Interviewer: The starting design is a nanobody against a DUF7344 domain-containing protein from Salinigranum halophilum.

Target: MSSTSGSNRTQLPTGEVDLTADELFSVLSDRRRRCVLSALYREDDQLTRESLTAELAHGTQDDPREAAVHLHHLVLPKLEGTTLVSCPNEELVALTSDGSSVATWLDAVT

Starting nanobody: EVQLVESGGGVVQPGGSLRLSCVASRINYILRNVAWYRQTPGNQRDWLATIFSFGLTLYADSVKGRFTVSRDNAKNTVYLQMNSLRPEDTALYYCRDYSNNYWGQGTLVTVSS

Co-folded model of the target and the binder:
Amino acid sequence: MSSTSGSNRTQLPTGEVDLTADELFSVLSDRRRRCVLSALYREDDQLTRESLTAELAHGTQDDPREAAVHLHHLVLPKLEGTTLVSCPNEELVALTSDGSSVATWLDAVT
Amino acid sequence: EVQLVESGGGVVQPGGSLRLSCVASRINYILRNVAWYRQTPGNQRDWLATIFSFGLTLYADSVKGRFTVSRDNAKNTVYLQMNSLRPEDTALYYCRDYSNNYWGQGTLVTVSS
């Protein structure tokens, strides 16, 4: 595992990603964001928002309504902002290339 | 409203060891995702080590093998064990909580012969 300070790219065992170490640490600090990345990885990199809400509710033991609120307002905005997921339309959430690399690494280390 | 508080800094000879501690100013705030940084005058803060809530630890190449980050959940404290200290490790050391982006004021480490 390599890591860098500042704005440099981050090296993972799965490949280099266009994130700084600070961005990666910030993303991985939240269990909901980790849960979403892991769920997408397990489900061939793509899920509907409805399915992802169910995965998040299960993984965090929140009720589905609370999970939906967290997904929409907190989790997806951060993951999109760091370009780890994309939302091709209002129903789908997909791992990007960087997202897939991070999720693969996360699976290996957890 | 939450501040982190570092302690354990001091003066040590080259080759020596120190253990730094990081706690929260509020007893009810649980430290989960914590990183250590250091800063010399006129320079940016350099990242050193991170411990995540899920147990993973990561290190900068410059300190790998010499520094160890750890957590004692019973004391709600994160530590940085620094071994084989060198004069270039002289710096102000900070801890940072990534969950809510809180910082400490720093603890000074001086390594001099």
């Amino acid at each position: 595992m390599s890591s860098t300070s500042g704005s440099n790219r981050t090296q993972l065992p799965t490949g280099e990603v266009d994130l700084t170490a600070d961005e990666l640490f910030s993303v991985l600090s939240d269990r909901r964001r980790r849960c979403v990345l892991s769920a997408l990885y397990r489900e061939d990199d793509q899920l509907t928002r409805e399915s992802l809400t169910a995965e998040l509710a299960h993984g965090t033991q929140d009720d589905p309504r609370e999970a939906a609120v967290h997904l929409h307002h907190l989790v997806l905005p951060k993951l999109e902002g760091t370009t780890l997921v994309s939302c091709p339309n209002e129903e789908l959430v997909a791992l990007t290339s960087d997202g897939s690399s991070v999720a693969t690494w996360l699976d290996a280390v957890t | 409203e939450v501040q982190l508080v570092e302690s354990g800094g001091g003066v040590v000879q080259p080759g020596g060891s120190l253990r730094l501690s990081c706690v929260a100013s509020r007893i009810n705030y649980i430290l989960r995702n914590v990183a250590w940084y250091r800063q010399t005058p006129g320079n940016q803060r350099d990242w050193l080590a991170t411990i995540f809530s899920f147990g993973l630890t990561l290190y900068a190449d410059s300190v790998k093998g010499r520094f160890t980050v750890s957590r004692d959940n019973a004391k709600n404290t994160v530590y940085l064990q620094m071994n084989s200290l060198r004069p270039e490790d002289t710096a102000l050391y900070y801890c940072r909580d990534y969950s809510n982006n809180y910082w400490g004021q720093g603890t000074l480490v001086t390594v001099s012969s």

How does it sit?

Designer: It centres on the target's helical F25, which meets the binder's W47, T50, F52, L58 and Y98. The binder's F54 and L56 reach a hydrophobic stretch around target W105 and L106, while its Y37, R96 and Y98 make polar contacts with target D22. Numbering is sequential along each chain, not an antibody scheme. All structures and binding effects here are computed, not measured.

Interviewer: In the binder's CDR2, F52 rests against target F25 and L28, while S99 in CDR3 has no steady partner. Is F52Y+S99L predicted to gain affinity?

Designer: No, predicted affinity falls sharply, and no reliable pose emerges. The added hydroxyl may suit that greasy patch poorly, but this mutant cannot separate the two replacements.

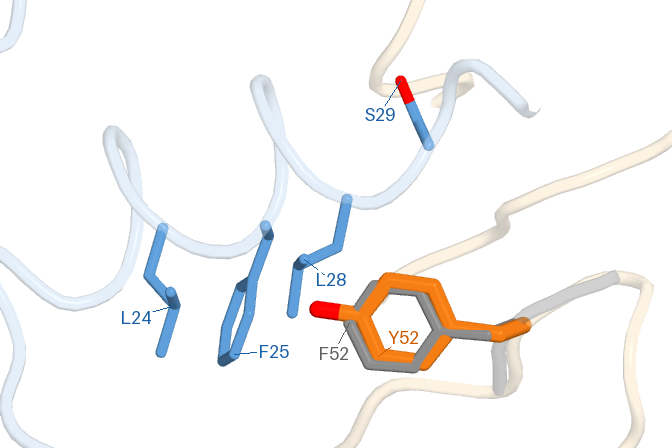
F52Y overlaid on the earlier pose, with the old side chain gray, the new one orange, and target L24, F25, L28 and S29 blue. These views use one predicted model apiece and draw its polar contacts as dashes; the description keeps to bonds found in a majority of the models.

Interviewer: The binder's S53 only grazes target R34. If I introduce S53Y, does predicted binding go down?

Designer: Yes, it drops steeply. The placement becomes uncertain, so I can only infer that a large ring lacks room there.

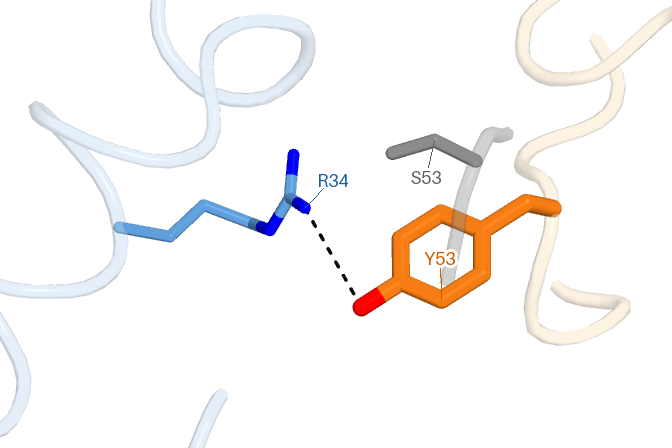
S53Y beside target R34.

Interviewer: Also in CDR2, F54 contacts target R34, L106 and T110, and Y59 brushes target S3. Does F54L+Y59S improve modelled binding?

Designer: No, it is modelled to bind far worse, with no dependable pose. Two aromatic rings disappear together. F54 has more packing to lose, though either replacement could be responsible.

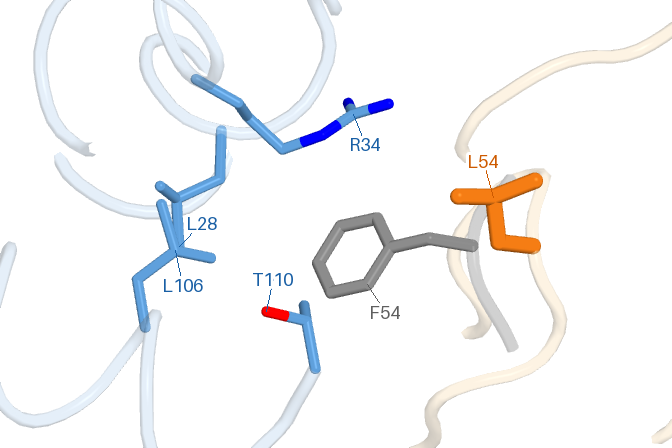
F54L overlaid on the earlier pose, with target L28, R34, L106 and T110.

Interviewer: L58 in CDR2 lies against target M1 and F25. Would you expect better or worse binding after L58F?

Designer: Much worse, by the prediction. No clear arrangement emerges to explain it. Perhaps the larger, stiffer side chain doesn't fit as this design sits.

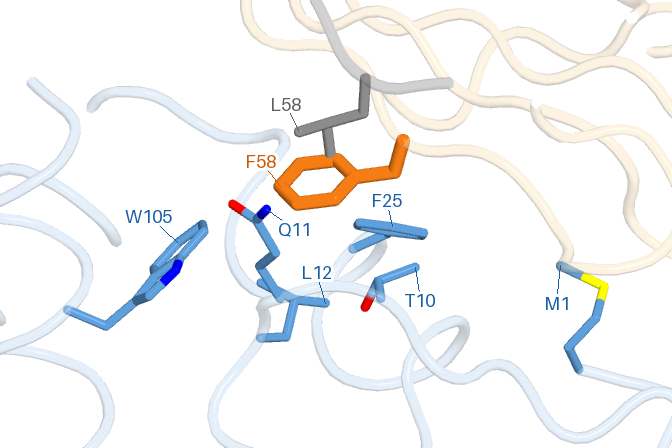
L58F among target M1, Q11, L12, F25 and W105.

Interviewer: The binder's L58 and Y98 both touch target F25, and Y98, in CDR3, also hydrogen-bonds to target D22. Is L58V+Y98W tolerated?

Designer: No, much of the predicted affinity is lost, and the pose is unresolved. Valine has less reach and tryptophan lacks tyrosine's hydroxyl, so either could undo a useful contact.

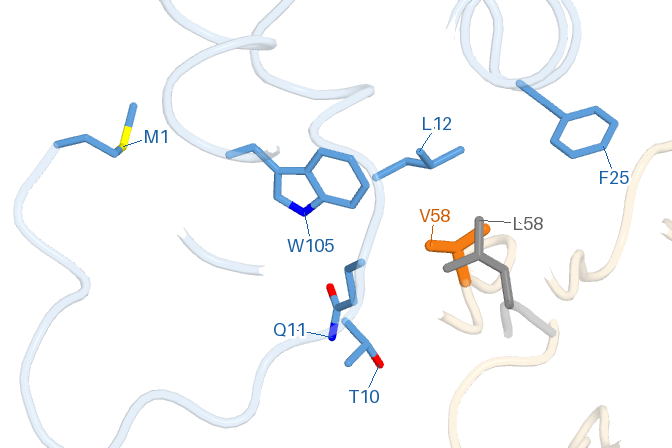
L58V among target M1, Q11, L12, F25 and W105.

Interviewer: N33 in CDR1 touches target S29 and hydrogen-bonds to its backbone, while the binder's Y59 skims target S3. Pick the word for N33W+Y59R: stronger or weaker?

Designer: Far weaker, as modelled, with no settled placement. Tryptophan may be too bulky for that close polar contact, though the new charge at 59 could also matter.

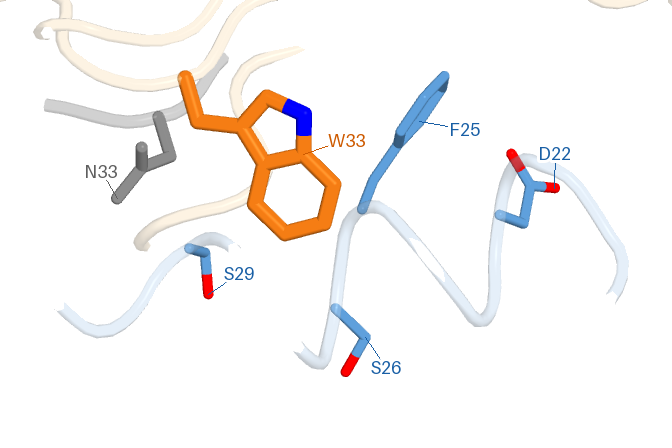
N33W with target D22, F25, S26 and S29.

Interviewer: Back to the binder's F54, against target R34, L106 and T110. Is F54W a gain-of-affinity replacement?

Designer: No, it reduces predicted affinity, though less severely than the earlier mutants. Its contacts are uncertain, but the site may prefer the dimensions of a phenyl ring.

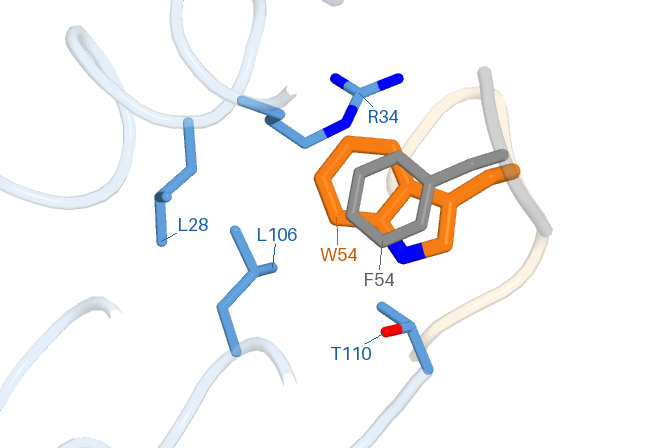
F54W with target L28, R34, L106 and T110.

Interviewer: The binder's N33 bonds to target S29, and T50 in CDR2 touches target F25. With N33K+T50I, does binding go down?

Designer: Yes, predicted binding drops heavily, leaving no trustworthy pose. Lysine might be repelled by target R34, or isoleucine might crowd target F25.

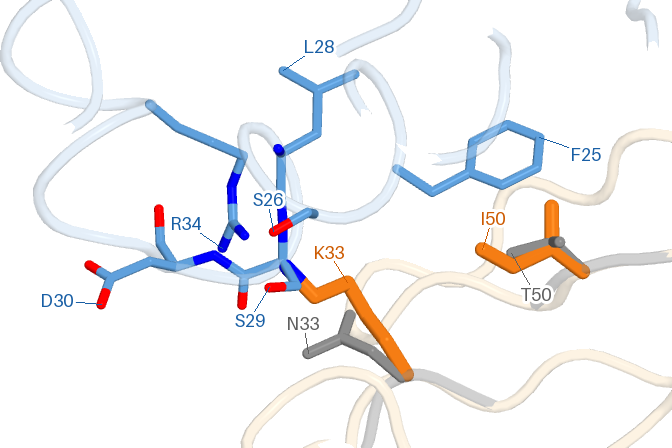
N33K+T50I overlaid on the earlier pose, with target F25, L28, S29 and R34.

Interviewer: Take the binder's F52 again, on target F25 and L28. Does F52Y alone make it bind better?

Designer: No, it is predicted to bind far worse and cannot be placed reliably. One hydroxyl is enough, probably because burying it among hydrophobic side chains costs its bonds to water.

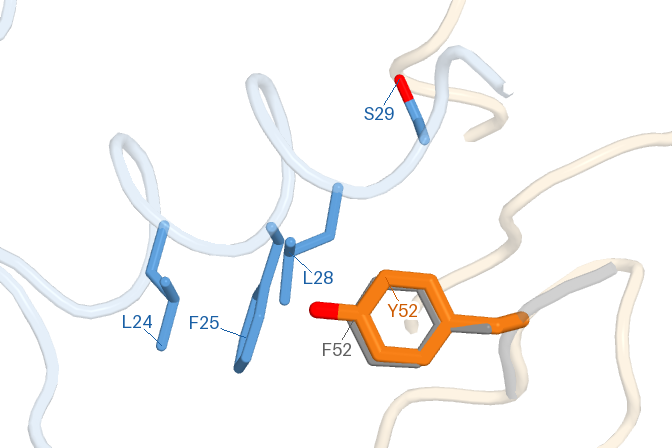
F52Y overlaid on the earlier pose, with target L24, F25, L28 and S29.

Interviewer: With the binder's N33 bonded to target S29's backbone and its Y59 just reaching target S3, would binding be better or worse after N33D+Y59F?

Designer: Far worse in the prediction, with no convincing pose. Aspartate cannot donate a hydrogen bond as asparagine does, which may matter, although Y59F isn't excluded. The start remains the best design so far.

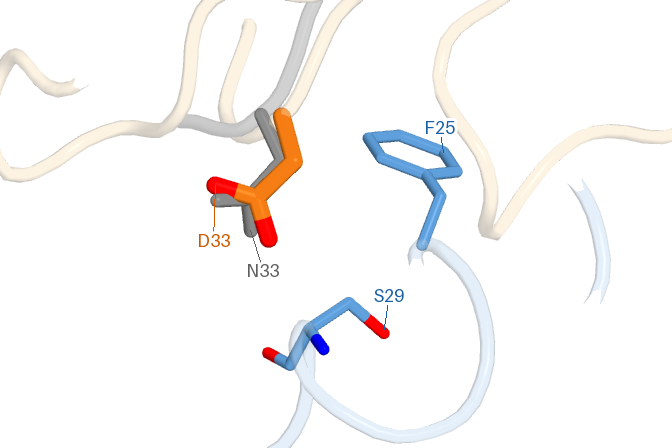
N33D beside target F25 and S29.

Interviewer: R32 in CDR1 has no lasting contact, and the binder's L58 touches target M1 and F25. Is R32D+L58F tolerated without loss of affinity?

Designer: Yes, and predicted affinity even improves greatly, making this the best design so far. The pose shifts. The binder's D32 touches target S29 and forms a salt bridge with target R34, while its F58 lies against target Q11, L12 and F25. Its N33 gains hydrogen bonds to the backbones of target F25 and L28, and through its own backbone to target S29.

Since L58F alone fares badly, R32D makes the difference in this pairing. Reversing the charge near target R34 plausibly reseats the binder so the ring fits. Whether R32D would suffice alone is unknown, and both replacements carry forward.

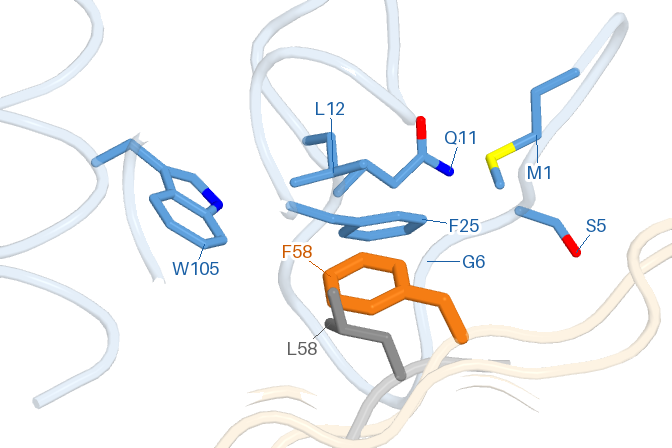
L58F among target M1, Q11, L12, F25 and W105.

Interviewer: Now the binder's F54 meets target R34, L106, V109 and T110, and its F58 meets target Q11, L12 and F25. Is F54Y+F58L stronger or weaker?

Designer: Much weaker, as computed, and its position is unclear. A hydroxyl at 54 may disturb hydrophobic packing, or leucine at 58 may underfill the new site.

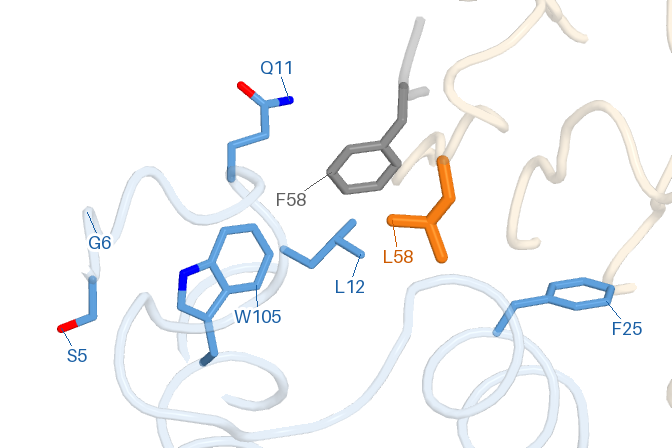
F58L among target Q11, L12, F25 and W105.

Interviewer: T57 in CDR2 makes no consistent target contact. Does T57I gain affinity?

Designer: No, predicted affinity falls a long way. Isoleucine finds no steady partner either, but the binder moves. Its D32 loses target S29 and R34, and its N33 trades a bond to target F25's backbone for one to S29's. New contacts, binder F52 with target S29 and binder F58 with target W105, apparently don't compensate. The effect seems indirect, perhaps through loop shape.

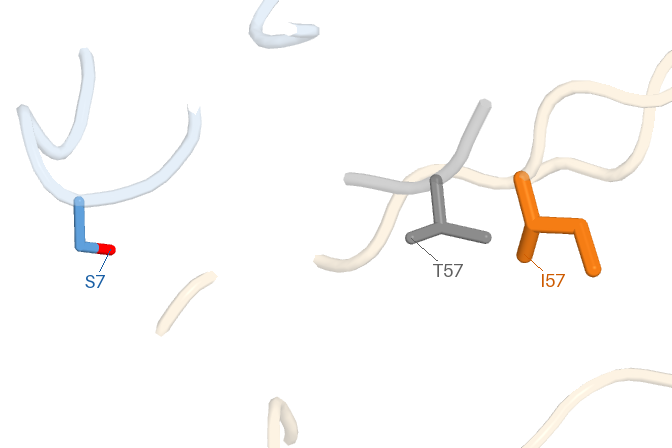
T57I with target S7.

Interviewer: In the best design so far, N33 hydrogen-bonds to target F25, L28 and S29. If I introduce N33T, does binding go down?

Designer: No, predicted binding goes up, and N33T carries forward. T33 keeps the backbone bond and packing with target S29 and adds a side-chain bond to it. The binder's S99 also gains bonds to that serine. A shorter polar residue may let this network close up, outweighing the lost bonds to target F25 and L28 and between binder Y37 and target D22.

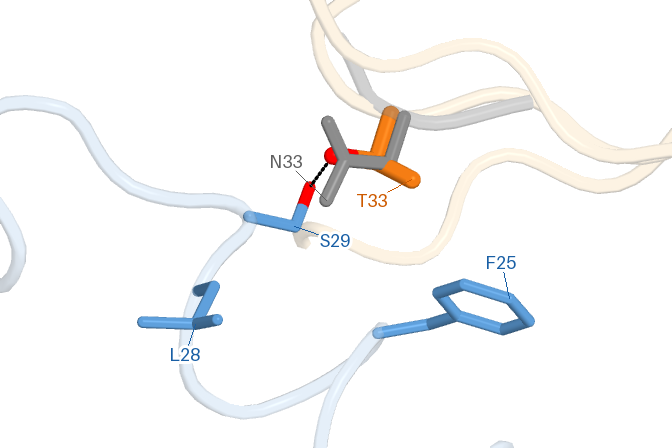
N33T with target F25, L28 and S29.

Interviewer: R96 in CDR3 forms a salt bridge with target D22. Does R96K make the binder bind better?

Designer: No, expected binding stays about the same. Lysine keeps the bridge, suggesting that positive charge matters more than exact shape. The best design so far retains arginine.

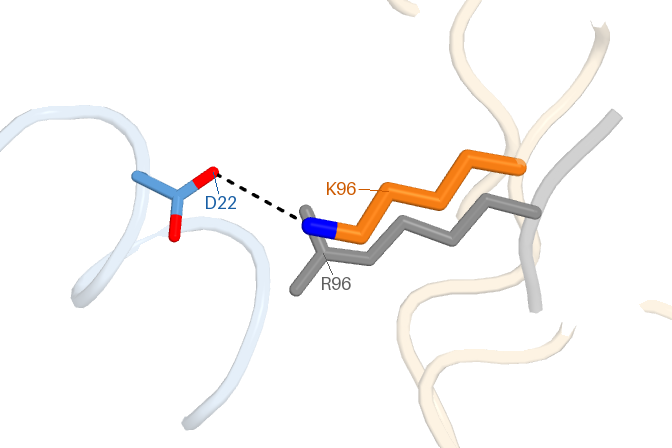
R96K beside target D22.

Interviewer: The binder's F52 now nestles against target F25, L28 and W105. Better or worse after F52L?

Designer: Worse, according to the prediction. Leucine reaches only target F25, and the pose shifts. The binder also loses T33's side-chain bond to target S29, W47's contact with target F25 and F54's with target R34. The ring probably braces the surrounding interface.

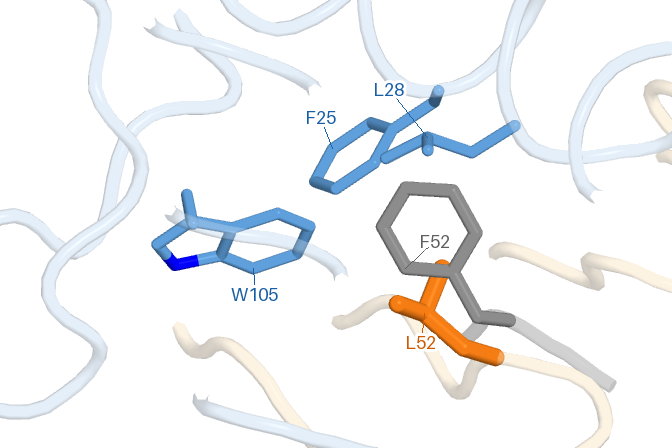
F52L with target F25, L28 and W105.

Interviewer: With that same ring spanning target F25, L28 and W105, is F52P tolerated?

Designer: No, the predicted loss is large, with no credible pose. Proline removes the aromatic surface and constrains the backbone, which may distort CDR2.

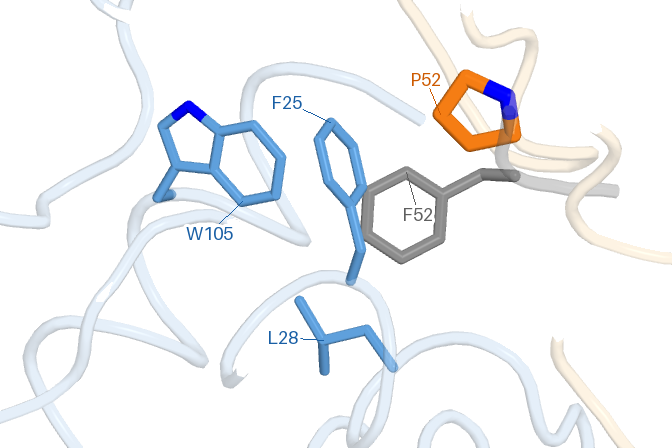
F52P with target F25, L28 and W105.

Interviewer: Which design is best overall?

Designer: R32D+N33T+L58F, which is predicted to bind far better than the start and has a confidently modelled interface.

Its sequence: EVQLVESGGGVVQPGGSLRLSCVASRINYILDTVAWYRQTPGNQRDWLATIFSFGLTFYADSVKGRFTVSRDNAKNTVYLQMNSLRPEDTALYYCRDYSNNYWGQGTLVTVSS

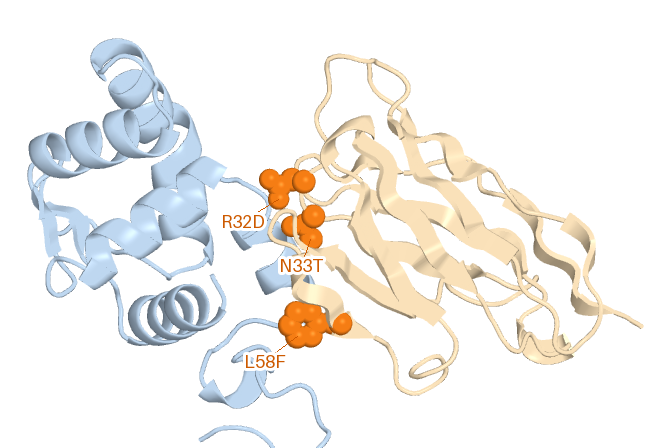
The final complex, with the target pale blue, the binder pale orange and side chains that differ from the start as orange spheres.

Interviewer: What does this target want from a binder?

Designer: The predictions favor a hydrophobic cluster around target F25, built from the binder's W47, T50, F52, F58 and Y98, with its F54 and L56 covering the stretch from target W105 to T110. At binder position 52, phenylalanine beats tyrosine, leucine and proline, and at 54 it beats tryptophan. At 58, it is favored only alongside D32.

Around that cluster, they favor complementary charges: aspartate at binder position 32 for target R34, and arginine or lysine at 96 for target D22, which also takes a hydrogen bond from binder Y98. Small polar binder residues complete the fit, with T33 and S99 bonding to target S29, and S53 to target R34.

They disfavor a hydroxyl on the binder's ring at 52, a bulky tyrosine at 53 and isoleucine at 57, even though 57 has no steady contact. Large or charged residues at 33 also look risky, although that evidence comes only from paired replacements.